The target is a LuxR family transcriptional regulator from Clostridium.

Target sequence: MDGTSKKQIIKEYKQREIEMGIIRIYNTITGYCFVDISNNLYKPFEGIKFQLELGRFKSKQLQKDWNIYGQEPFKFDVVEKLKIDEDATNKQDKDDLEELLQLWISSQGENLKLYD

Starting minibinder sequence: RLFYQEGYDTLTIWYLDNNNIYYEVTIDLDDDDITVTVNSDIDGPEVVLTEEVDGDTLTITVEVADYSFIVDIVGKEIRVRVRRKGSDEDLDN

All structures and binding outcomes here are computed predictions, not measurements.

Step 1 applies E6H+T57I to the starting binder, and predicted affinity decreases. H6 keeps the hydrogen bonds to target Y13 and N40, but the salt bridge with target R16 gives way to a hydrogen bond and packing. Binder position 57 only grazes target I9 either way. The lost charge pair is a plausible cause, though the two changes are not separated. The starting design remains the parent sequence.

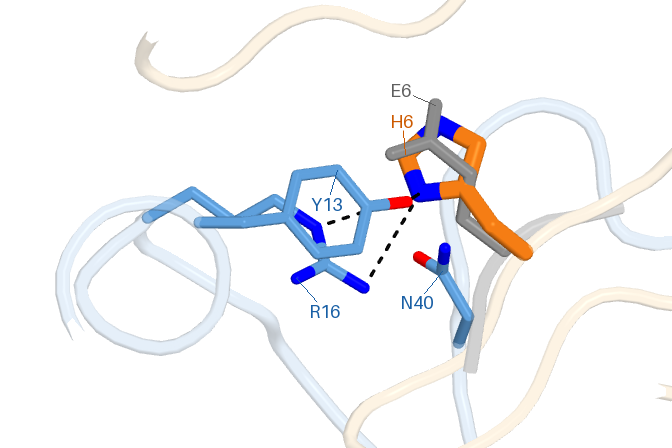
E6H beside target Y13, R16 and N40, with the old side chain in gray, the new one in orange and target residues in blue. Each close-up shows one of several predicted models, with close polar atoms joined by dashes; the discussion ignores those that don't recur across predictions.

Step 2, R1S+D32E, leaves predicted binding unchanged. S1 still lies against target F50 but loses arginine's salt bridge with target E53. E32 touches target K7 without the salt bridge that aspartate makes. Both charge pairs appear dispensable, and neither change is kept.

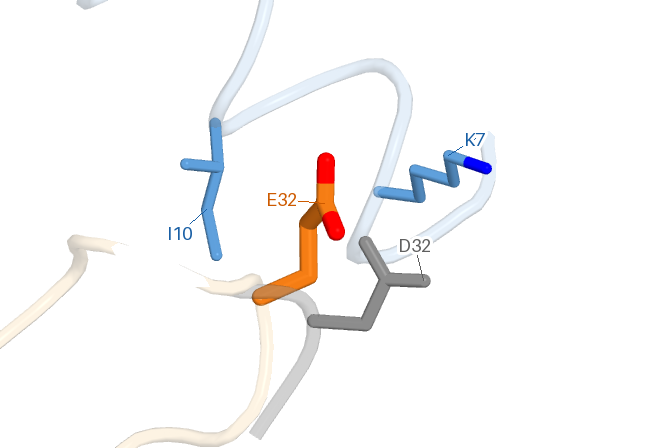
D32E with target K7 and I10.

In step 3, R1E+L58N comes out behind in the prediction and is dropped. Binder L58 rests on K6, I9 and I10 of a target helix, whereas N58 reaches only I9. A polar amide probably suits this greasy surface poorly. Binder E1 also replaces the partner of target E53 with a like charge, which may contribute.

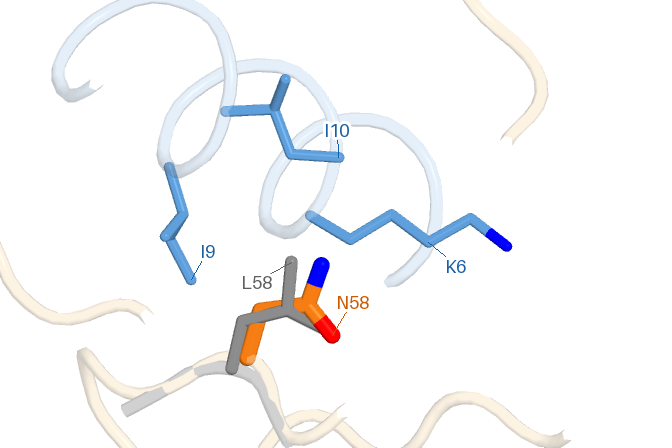
L58N with target K6, I9 and I10.

Step 4 tries R1S+K76Q, and predicted affinity holds steady. The salt bridge to target E53 again disappears without evident cost. In a binder loop, Q76 retains lysine's contact with target R16 but not with Q15. The parent sequence stays as it is.

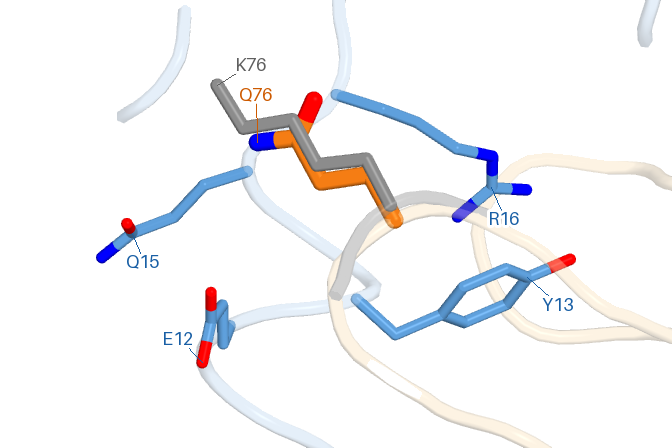
K76Q with target E12, Y13, Q15 and R16.

With E6D+D41Y+K76V in step 5, predicted binding is reduced. The shorter D6 still pairs with target R16, and V76 still touches that arginine. Y41, however, gives up its loop's salt bridge with target R56 and finds no lasting contact in return. That is the most visible loss, but any of the three could be responsible, and all are discarded.

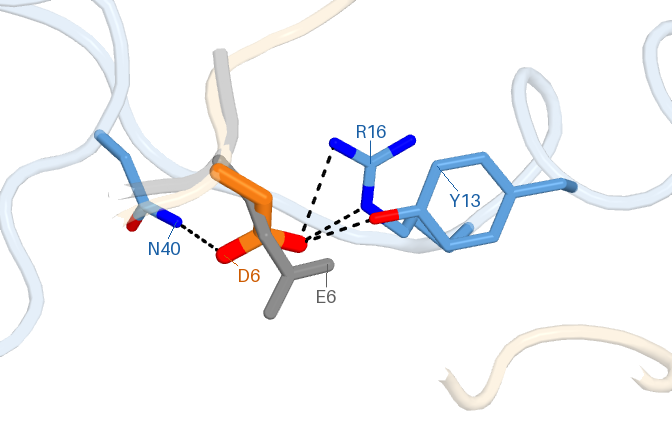
E6D with target Y13, R16 and N40.

Step 6 is Q5E alone, which comes out level in the prediction and is not kept. On the binder's first strand, Q5 hydrogen-bonds to the backbone of target N40, while E5 merely brushes target K43, P44 and G47. The bond seems to add little.

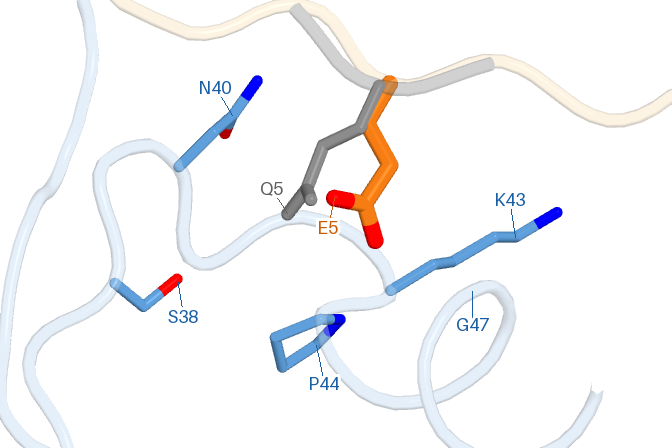
Q5E with target N40, K43, P44 and G47.

Step 7 makes R1S+Y22F, and the modelled interface improves. On the third strand, F22 lies against target L54 and R56 just as tyrosine does. Elsewhere, binder Y8 gains a backbone hydrogen bond with target N39 and binder W14 meets target Q51, while binder E6 loses its salt bridge. R1S has so far appeared in neutral pairs, which suggests that removing the hydroxyl beside a nonpolar patch helps, but the contacts give no clear explanation. Both changes enter the parent sequence.

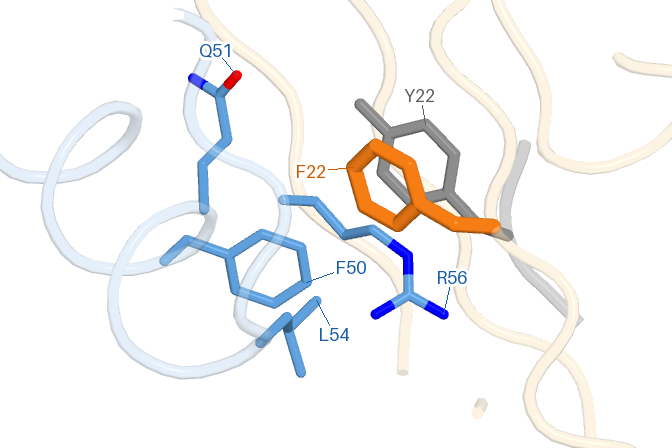
Y22F with target F50, Q51, L54 and R56.

After F3V in step 8, predicted binding is unchanged. Valine keeps contact with E46 and F50 on a target helix and loses G47. A smaller hydrophobic side chain apparently suffices on this part of the first strand, though the parent sequence retains F3.

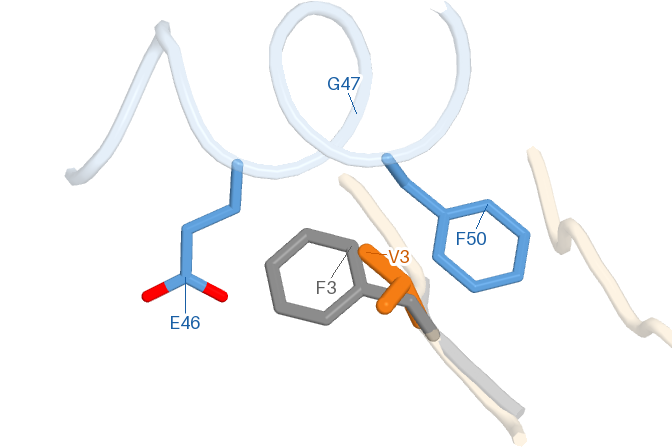
F3V with target E46, G47 and F50.

Step 9 introduces Y8R+K76Q+I78L, and predicted affinity increases. In the binder loop, R8 keeps tyrosine's contacts with target K14 and R16. It trades those with target M20 and N39 for a salt bridge to D93 and a hydrogen bond to the A88 backbone. Q76 touches target E12 and R16, and L78 sits on target Y13 as isoleucine does. Arginine's long reach to an acidic partner is the likeliest reason, although it is not tested alone. All three changes are carried forward.

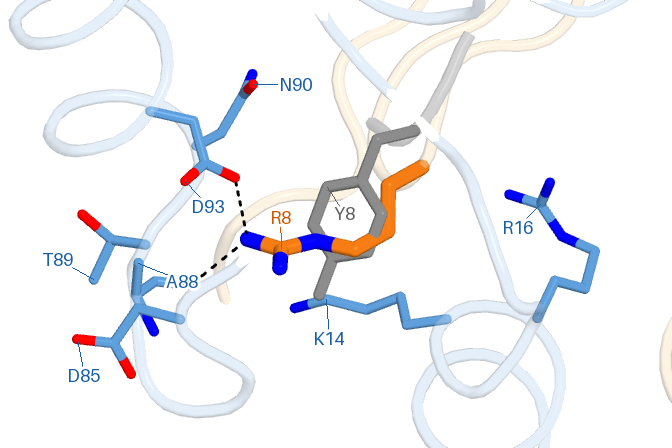
Y8R with target K14, R16, A88 and D93.

In step 10, G7L+E51K, the modelled interface deteriorates sharply. Binder E51, on the fifth strand, forms a salt bridge with target K6, and K51 puts a positive charge there instead, so repulsion is a likely cause. L7 preserves the backbone hydrogen bond to target R16 and adds contact with target N39, but replacing glycine may also strain the loop. Neither change is kept.

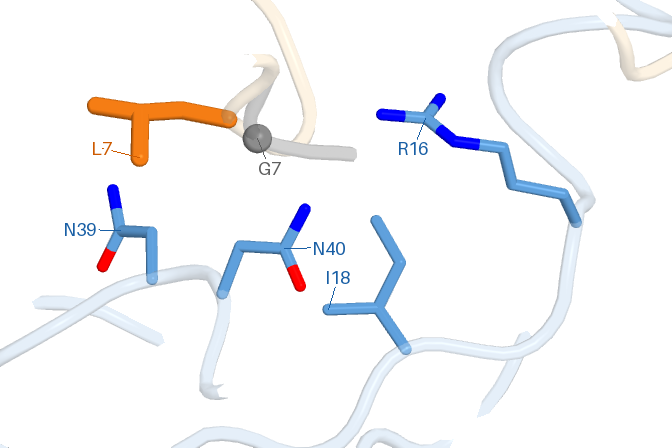
G7L with target R16, I18, N39 and N40.

Step 11 tests W14H+D30L, which falls far behind in the prediction and is dropped. The broad ring of binder W14 covers target G47, F50 and Q51. Histidine hydrogen-bonds to Q51 but packs only against F50. Binder D30 hydrogen-bonds with target K14 and N90 and touches T89, whereas L30 hardly engages the target. Lost packing and lost polar contacts may both matter.

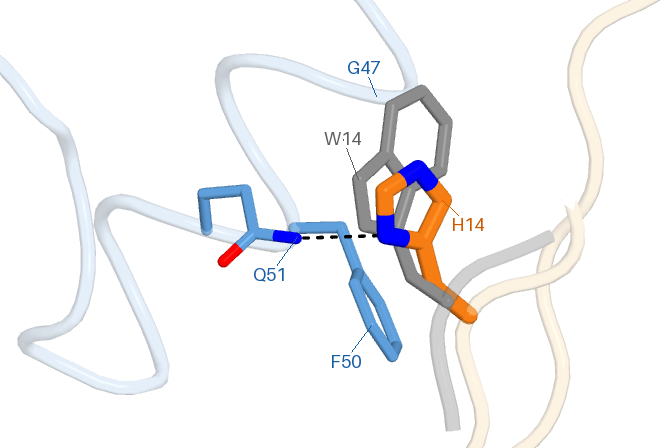
W14H with target G47, F50 and Q51.

With L16E+T57W+Q76R in step 12, predicted affinity decreases steeply. E16 still meets target L54, but now places a carboxylate against a nonpolar side chain, probably at a cost in desolvation. R76 exchanges target E12 for Q15 and brings a positive charge beside target R16. W57 only skims target I9. The contacts shift little, so these explanations are tentative. The parent sequence stands.

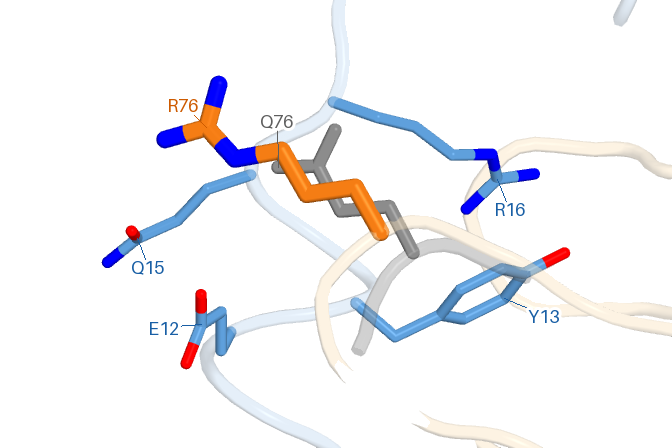
Q76R with target E12, Y13, Q15 and R16.

Step 13, T10S, makes no real difference to predicted binding. Both side chains offer a hydroxyl from the second strand and both hydrogen-bond to target N39, so threonine's methyl group seems unimportant. The binder keeps T10.

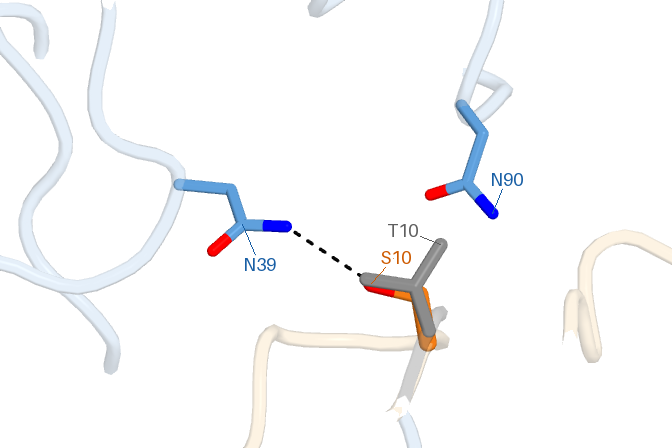
T10S with target N39 and N90.

Step 14 combines R8Y+F22Y+G75P, and predicted binding is greatly reduced. Y8 lies against target K14, I18, M20 and I84 but lacks arginine's polar links to target R16, A88 and D93. Y22 adds a hydrogen bond to target Q51. P75 scarcely touches the target, yet it may distort its loop, since neighboring binder Q76 loses target R16. The result fits steps 7 and 9 without isolating any change, and none is retained.

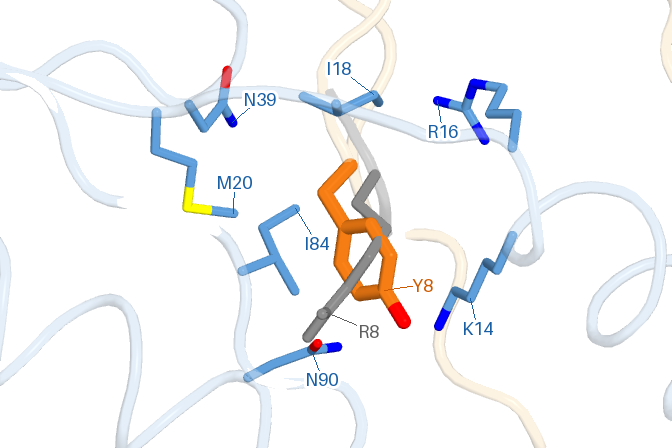
R8Y with target K14, R16, I18, M20 and I84.

In step 15, D9G comes out ahead in the prediction. Binder D9 rests against target K14 and N90, while G9 hydrogen-bonds to N90 through its backbone. Binder D28 and L29 also gain contacts with N90, although binder D32 loses its salt bridge with target K7. Removing the side chain plausibly lets the target's N90 region settle closer to the binder's loop and third strand. G9 joins the parent sequence.

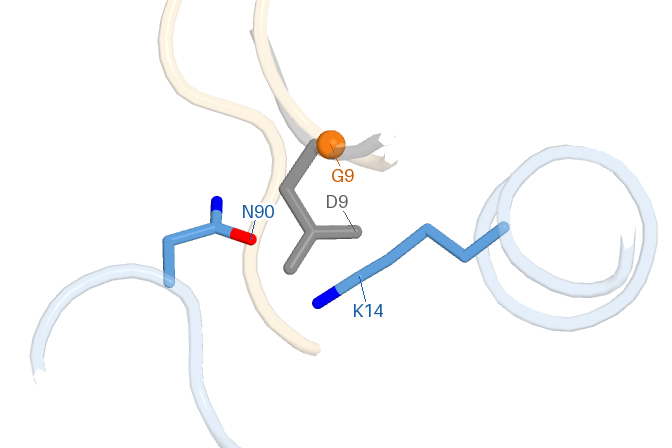
D9G with target K14 and N90.

Step 16 is E77D, and predicted affinity stays about the same. On the eighth strand, E77 only grazes target Y13 and D77 makes no stable contact, as expected for a peripheral position. The change is not kept.

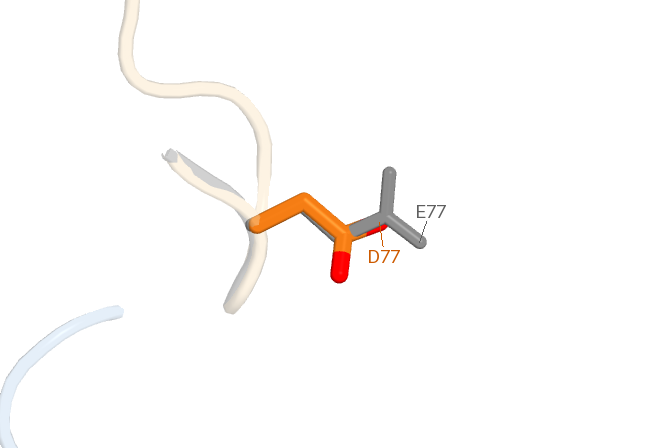
E77D, with no target residue near enough to be drawn.

The best design overall carries R1S+Y8R+D9G+Y22F+K76Q+I78L. It comes out far ahead of the start in the prediction, and its interface is modelled with confidence.

Final sequence: SLFYQEGRGTLTIWYLDNNNIFYEVTIDLDDDDITVTVNSDIDGPEVVLTEEVDGDTLTITVEVADYSFIVDIVGQELRVRVRRKGSDEDLDN

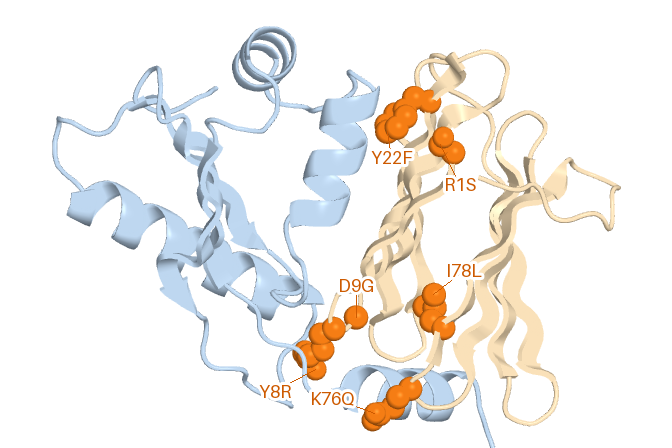
The final complex, with the target in pale blue, the binder in pale orange and side chains that differ from the start as orange spheres.

The predictions favor a binder that covers two nonpolar patches on this target. Binder L29, I34, V53, L58, I73 and L78 meet the helix bearing target I9, I10 and Y13. Binder F3, W14, L16 and F22 cover the region of target G47, F50 and L54, where valine also serves at binder position 3.

Around these patches, the favored designs have an acid at binder position 51 facing target K6, aspartate at 41 facing target R56, and glutamate at 6 near target Y13 and R16. Binder R8 reaches target D93, binder G9 and D30 engage target N90, and either threonine or serine at binder position 10 serves target N39. Salt bridges from binder positions 1 and 32 appear optional.

The predictions argue against polar or charged replacements at binder positions 14, 16 and 58, a positive charge at 51, hydrophobic replacements at 30 and 41, and bulky or rigid replacements for G7 and G75. These cautions are inferred from combined changes, and only the gain from glycine at position 9 is established by a single change.